Shaping a minibinder against a pyridoxamine 5'-phosphate oxidase domain protein

A lysine on one of the target's helices offers a binder two kinds of chemistry: a charged tip that can pair with an acid, and a hydrocarbon stem that can lie against oily side chains. It belongs to a pyridoxamine 5'-phosphate oxidase N-terminal domain-containing protein from Thermodesulfobacteriota.

The target sequence: MTNQDLEKTVLQFMDSYTTMSLACCSEGQPWVAAVYYARDGFDLIFFSSPQSRHATFLAENPRAAATIHGDYKGWKEIKGLQLEGLVEPITGVTAKTRALTTYLLRYPFVKDFISRPGLIADGLAGKMAKIALYVFRPDYVFFVDNEVGFGKRQKLEIRNGNVI

The starting minibinder, 63 residues long: MKSSEDYSEEEIIRAVAEASKVYFRERIKKKKRSGEELTPEVIKEIIQETIDFAYVVYNFLVR

Structure prediction before any mutation:
Amino acid sequence: MTNQDLEKTVLQFMDSYTTMSLACCSEGQPWVAAVYYARDGFDLIFFSSPQSRHATFLAENPRAAATIHGDYKGWKEIKGLQLEGLVEPITGVTAKTRALTTYLLRYPFVKDFISRPGLIADGLAGKMAKIALYVFRPDYVFFVDNEVGFGKRQKLEIRNGNVI
Amino acid sequence: MKSSEDYSEEEIIRAVAEASKVYFRERIKKKKRSGEELTPEVIKEIIQETIDFAYVVYNFLVR
């Protein structure tokens, strides 16, 4: 598979799922949390409370790993992404707005939980004030497809949002 | 308490306007890809969605 074919496959795979298992580590202590993500290029945007355990870990150590995969019945059917990179909070009006738009286009129901003024605005507004946008920026993406080759991983290296 | 990021009113207004334009266009494109007819009722629904979206963006930026 060429890098161009692999890139297309990886991006399509990211679009086929909604959650990633995001692994972090602080002072040798591992932690993992599932987050809903929206894709922008190779970047994976997600909401979390800054007080969540994974966000607290990532504030100390921004290095992260992730996996994206389905639930398969047999070993030969296993397909998935294994990713490593950095997590950063999203700051600045332009970047926040782009990320929020990307996320809400993918998950329109989130609008109903975060912006109904009047009916549940105090509760939802409180939750919105307590969450932040984050981006996971992978440096490496490995695609595993046991139907092609058992234990084989095909690698993309990503720098500044581009396959190299 | 507000974050350390205080955006000017002009920055917020511009961001809301541009984001709303993008949101509306993408929702229309999605309906076209689904093969559904763009009836006045469907368009009105997407207009209301875009108004709700604009409010979300505004509140997120000012908090």

Every verdict on binding here comes from a calculation on a predicted structure, with nothing measured.

That lysine is Lys96, and it forms a salt bridge with binder Glu5. The binder's first helix runs past target Thr97 and Leu105. Its second sets Phe53 against target Thr101 and Leu104, and Phe60 among target Phe47, Lys96, Leu100 and Leu133. Each mutant carries swaps in the working design, meaning the best binder so far.

What do Y23F and Y55K do?

Result: Predicted affinity holds about level, and the working design stays. Binder residue 23 rests against target Leu105 with or without its hydroxyl, while residue 55 has no lasting partner as either tyrosine or lysine.

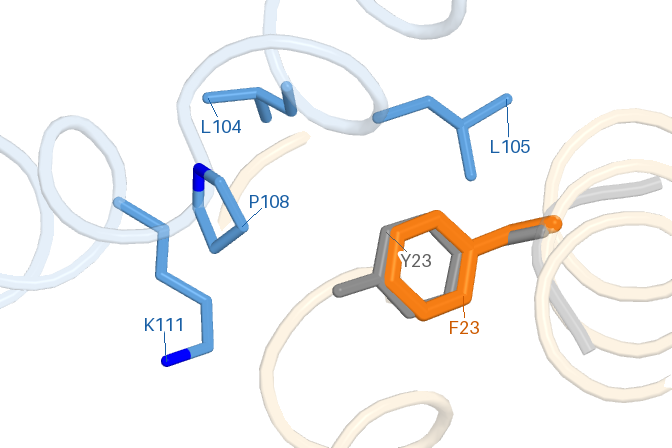
Y23F near target Leu104 and Leu105, with the old side chain gray, the new one orange and target residues blue. Here and below, any dashes link polar atoms that lie close in one sampled model; the text follows the consensus of the predictions, so the two can differ.

How do E11Q, T39N, V56A and R63A fare?

Result: The calculation sees little difference, so none is kept. Binder Ala63 gives up arginine's hydrogen bonds to the backbone of target Ala129 and Ile131, and Ala56 trades target Leu104 for Ser115. Gains elsewhere, including a hydrogen bond from binder Tyr7 to target Lys96, may compensate.

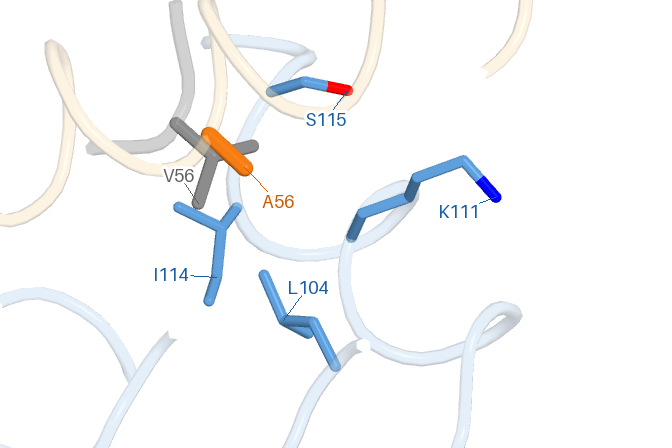
V56A beside target Leu104, Lys111, Ile114 and Ser115.

What about Y7I, V56I and R63W?

Result: This mutant comes out behind in the prediction. Binder Ile7 loses tyrosine's hold on target Gly92 and Val93, Ile56 keeps only target Lys111, and Trp63 drops the backbone hydrogen bonds. Binder Glu5 also loses its salt bridge, so there are several plausible causes.

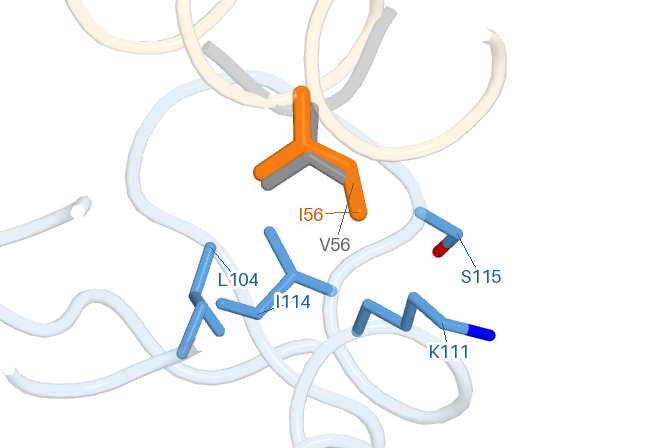
V56I with target Leu104, Lys111, Ile114 and Ser115.

What follows from V22T, F53M and R63Y?

Result: Predicted affinity falls. Binder Thr22 settles against target Thr101, but the flexible Met53 leaves that residue and retains only Leu104. At the binder's end, Tyr63 lies on target Pro117, perhaps a poor exchange for arginine's hydrogen bonds.

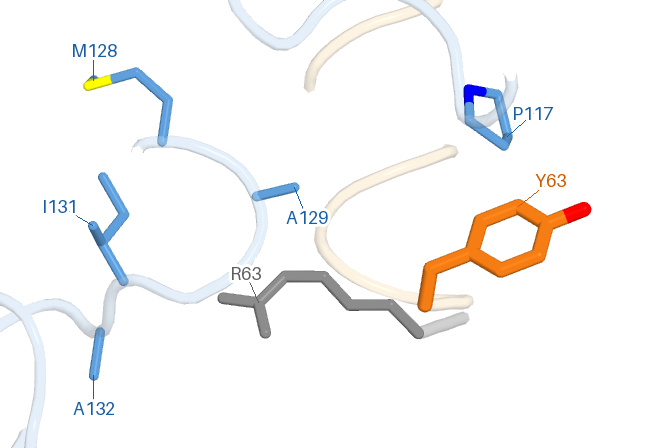
R63Y near target Pro117, Ala129 and Ile131.

Where do E5R, Y23L, F53L and V56L lead?

Result: The set is disfavored by the calculation. The new leucines all find target contacts, but binder Arg5 loses the salt bridge to target Lys96 and the hydrogen bond to the backbone of Gly92. Putting a positive charge near a lysine is a likely cost.

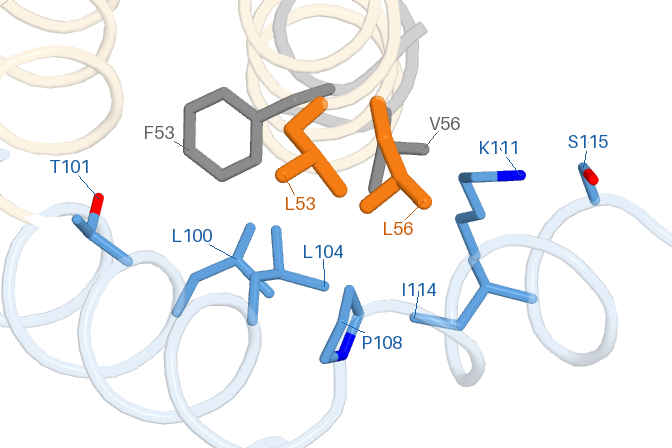
V56L and F53L facing target Leu104, Lys111 and Ile114.

How does the design respond to Y7F, K32R, S34A and F53Y?

Result: These swaps are predicted to weaken binding. The contacts do not explain why: binder Tyr53 adds hydrogen bonding to target Thr101, Phe7 adds contact with target Lys96, and the other swaps sit off the interface. A new hydrogen bond does not guarantee a better prediction.

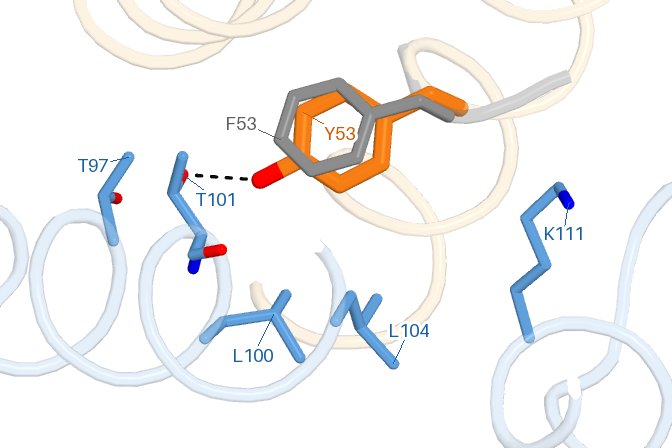
F53Y beside target Thr101 and Leu104.

What happens with E5W, A15L, Y55S and V56E?

Result: Predicted affinity falls sharply. The binder can no longer be placed reliably, so only the old contacts offer clues. The swaps remove the acid paired with target Lys96, enlarge an alanine facing target Thr97, and put a charge where valine met the target's oily Leu104 and Ile114.

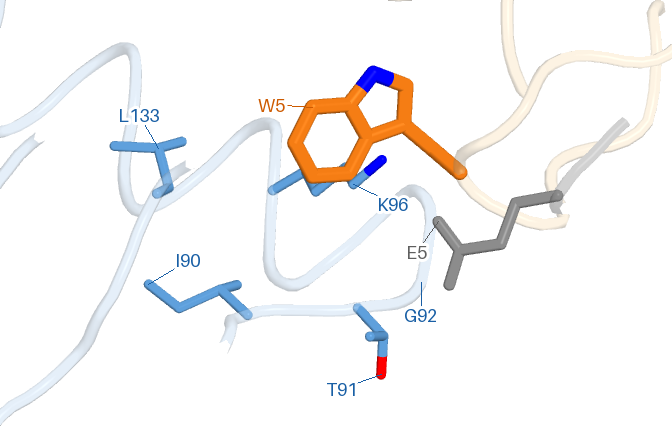
E5W laid onto the earlier design's pose, near target Thr91, Gly92 and Lys96.

What is the effect of A15M, V22W and F53W?

Result: The mutant lands far behind in the prediction, with no trustworthy bound arrangement. All three positions faced the target helix bearing Thr97 and Thr101, and all three grow. Crowding between the helices is a reasonable guess.

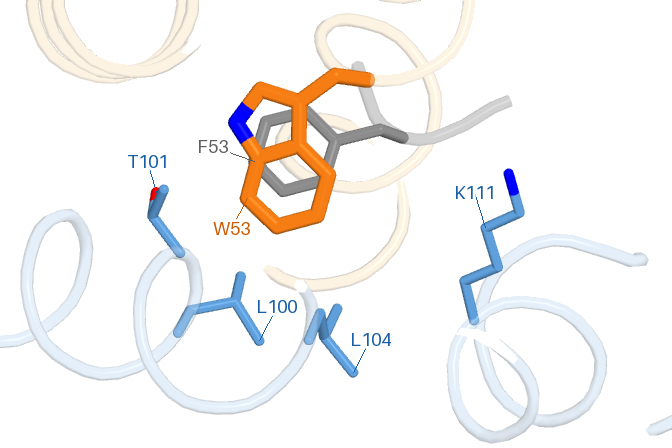
F53W with target Leu100, Thr101 and Leu104.

How do S3N and F53H compare?

Result: Predicted affinity rises, and both swaps enter the working design. Binder His53 keeps phenylalanine's contacts with target Thr101 and Leu104 and adds a hydrogen bond to Thr101. Target Lys111 leaves binder Val56 and forms a salt bridge with Asp52, while binder Tyr7 gains a hydrogen bond to target Lys96.

Binder residue 3 has no stable contact, making histidine the likelier cause. Tyrosine also bonded to Thr101, so histidine's advantage may lie in doing so with a smaller ring.

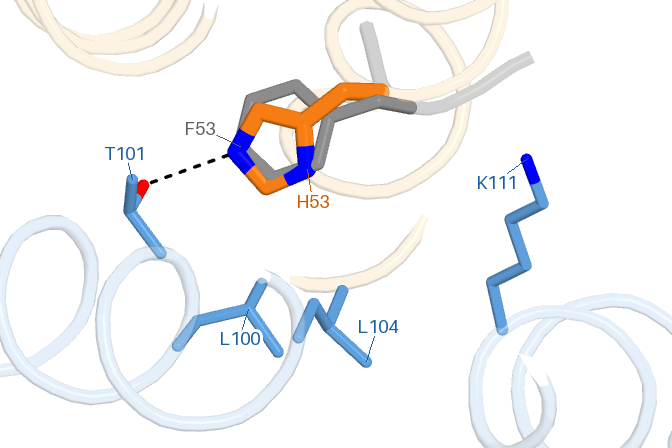
F53H beside target Thr101, Leu104 and Lys111.

What comes of E5K, E26D and F60Y?

Result: The calculation strongly disfavors them. Binder Lys5 cannot keep the salt bridge to target Lys96, while Asp26 still reaches target Leu105. Binder Tyr60 stays among target Phe47, Leu100 and Leu133, where burying a hydroxyl may carry its own penalty.

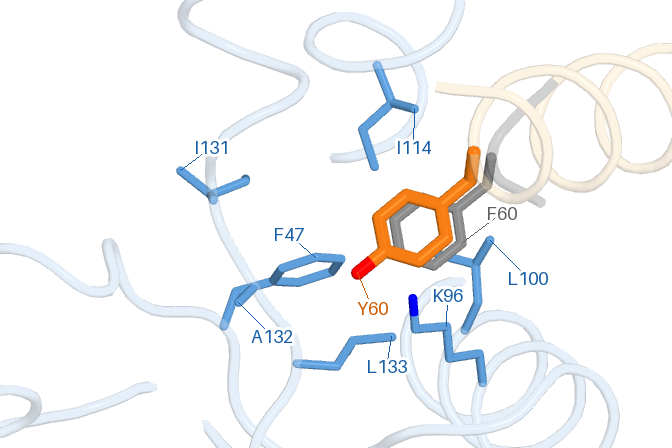
F60Y among target Phe47, Lys96, Leu100 and Leu133.

What do E5A, Y7H, D52G and F60H change?

Result: They are predicted to weaken binding greatly. The binder shifts on the target, and its salt bridges to Lys96 and Lys111 disappear along with the acids. Binder His60 touches target Leu100 and Met128 but loses Phe47 and Leu133, suggesting that a small polar ring suits this oily pocket poorly.

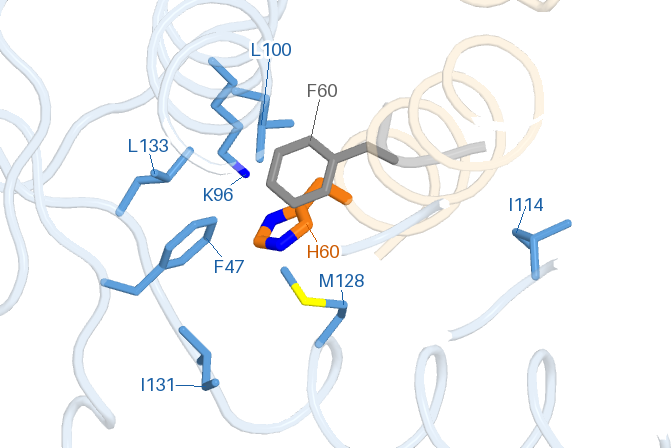
F60H with target Phe47, Leu100, Met128 and Leu133.

How about Y7F, R14A and K30M?

Result: This mutant comes out ahead in the prediction and becomes the working design. Binder Phe7 stays on target Gly92 and Val93 and now leans against Lys96 instead of hydrogen bonding to it. Binder Met30 reaches target Leu105, an oily contact that lysine did not make, and Ala14 remains off the interface. Y7F also appeared in a disfavored mutant, so it cannot simply take the credit.

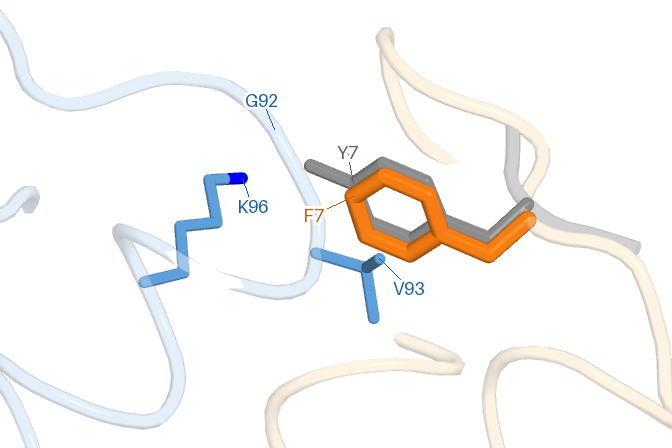
Y7F beside target Gly92, Val93 and Lys96.

What happens when E5K, A19K, Y23V and M30F are combined?

Result: Predicted affinity drops steeply, and the binder's placement becomes uncertain. The charge facing target Lys96 is again reversed, and a long lysine replaces an alanine close to target Thr97 and Thr101. Either could disrupt the fit, as could reshaping the side chains around target Leu105.

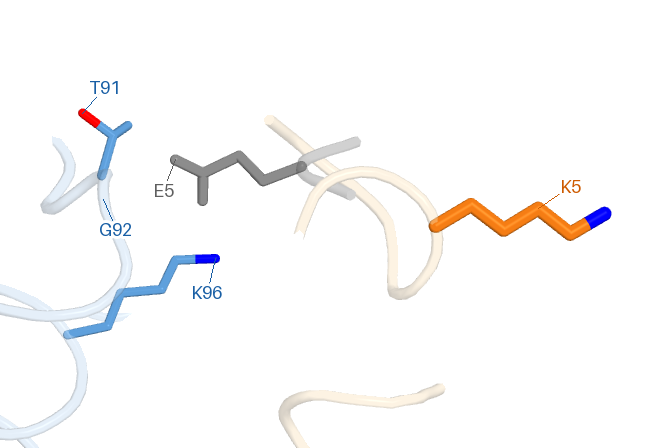
E5K overlaid on the earlier design's pose, with target Thr91, Gly92 and Lys96.

Where do A19G, Y23F, V56A and N59V leave the design?

Result: The calculation favors this set, and all four are carried forward. Binder Val59 meets target Ile114, where asparagine had no regular partner. Binder Gly19 and Ala56 only graze the target, and Phe23 keeps target Leu105 while losing Thr101.

Binder Val22, Asp52 and Tyr55 now rest against target Thr101, Lys111 and Ser115, respectively. The smaller side chains may let their neighbors settle closer, although V56A and Y23F each appeared earlier in mutants with no clear gain.

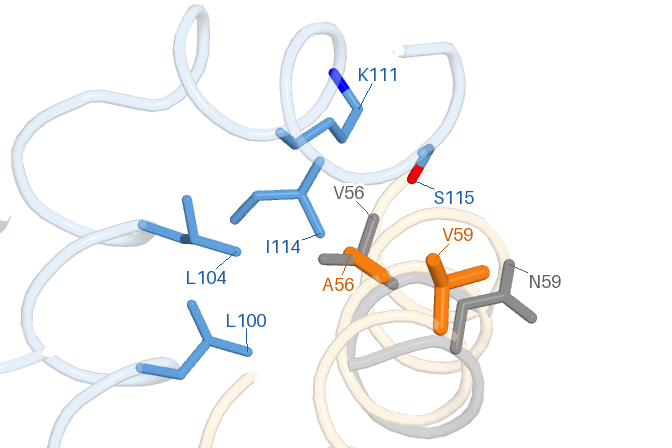
V56A and N59V near target Leu104, Lys111, Ile114 and Ser115.

What do E11F, A15M, E26Y and R63M bring?

Result: Binding is predicted to be much weaker, and no dependable model of the complex emerges. Methionine lacks the hydrogen bond donors that binder Arg63 offered the target backbone, but an earlier mutant tolerated alanine there. Added bulk against target Val93, Thr97 and Leu105 may therefore matter more.

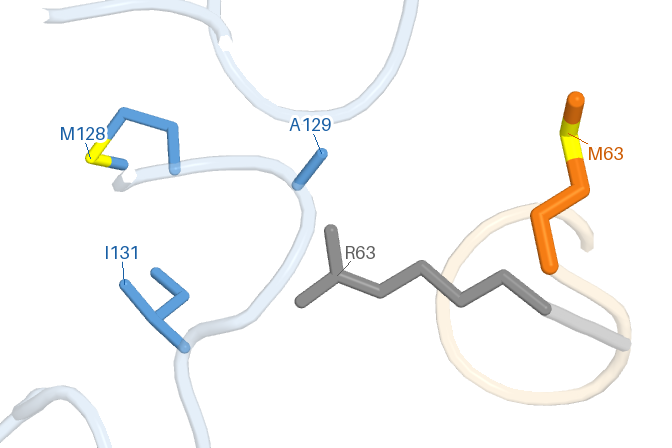
R63M placed on the earlier design's pose, near target Met128, Ala129 and Ile131.

How do E9R, K21R and D52E perform?

Result: The prediction is roughly a tie, leaving the working design as it is. Neither new arginine engages the target. Binder Glu52 forms a salt bridge with target Lys111, which Asp52 at this stage simply lies against, but the pairing brings no evident benefit.

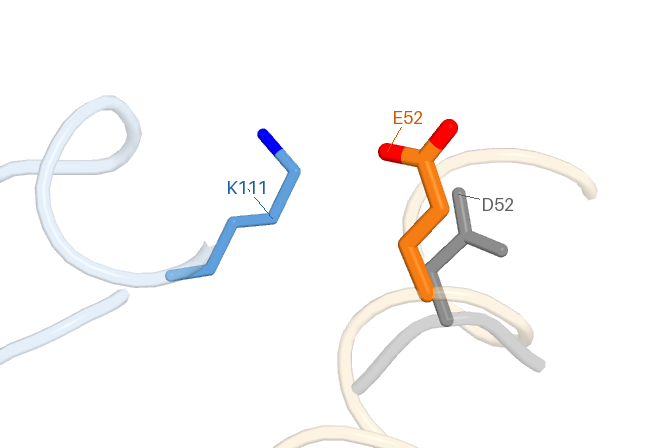
D52E beside target Lys111.

What about E11D, F23L, D52Y and F60H?

Result: The mutant trails far behind in the prediction. Binder His60 loses target Phe47, Leu100 and Ile114, again suggesting a mismatch with the pocket. The losses spread further: binder Asp11 and Tyr52 merely brush the target, and Met30 leaves target Leu105.

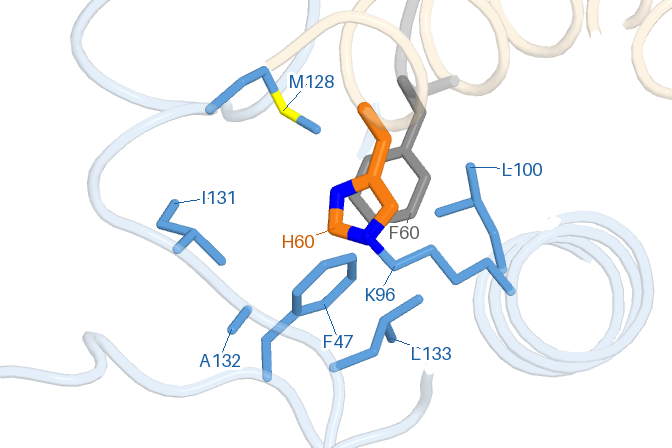
F60H among target Phe47, Lys96, Leu100 and Leu133.

What do M1N and D52E do together?

Result: Predicted affinity is essentially unchanged, and neither is adopted. Binder residue 1 stays clear of the interface, while Glu52 again pairs with target Lys111. The attraction may only repay the cost of drawing both charges away from water.

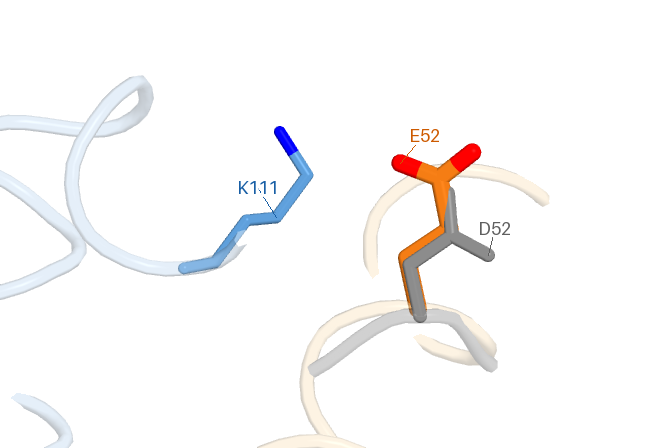
D52E with target Lys111.

The best design overall is the one completed by A19G, Y23F, V56A and N59V, which also inherits S3N, F53H, Y7F, R14A and K30M. It comes out far ahead of the start in the prediction, with a confidently modelled interface.

Its sequence: MKNSEDFSEEEIIAAVAEGSKVFFRERIKMKKRSGEELTPEVIKEIIQETIDHAYAVYVFLVR

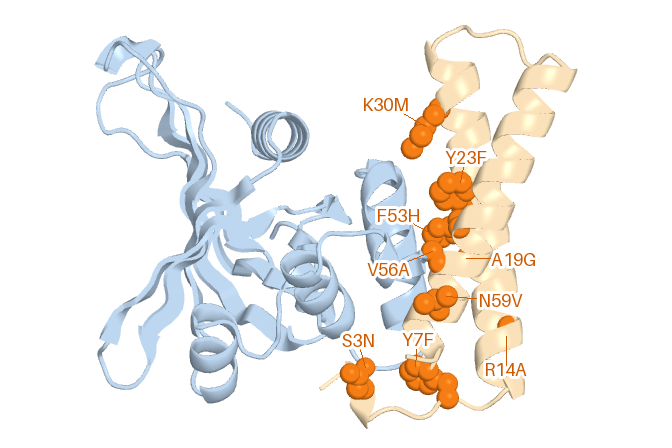
The final complex, with the target pale blue, the binder pale orange and side chains that differ from the start as orange spheres.

For this target, the predictions favor an oily center with a few well-placed polar groups, though swaps always came in groups and individual roles remain inferences. Binder position 60 is best served by phenylalanine, set among target Phe47, Leu100, Ile114 and Leu133. Position 53 suits histidine, a compact ring that can hydrogen bond to target Thr101. Around target Lys96, the favored arrangement is binder Glu5 for the charge, with Phe7 and Leu61 alongside.

At the edges, the favored designs put nonpolar binder residues 23 and 30 against target Leu105, and valine at 59 against target Ile114. Binder Arg63 bonds to the target backbone but may be dispensable, and either acid serves at 52 opposite target Lys111. The calculations argue against replacing binder Glu5, making the ring at 60 polar, or adding bulk at 15, 19, 53 and 56, where the binder's helices appear to leave little spare room against the target.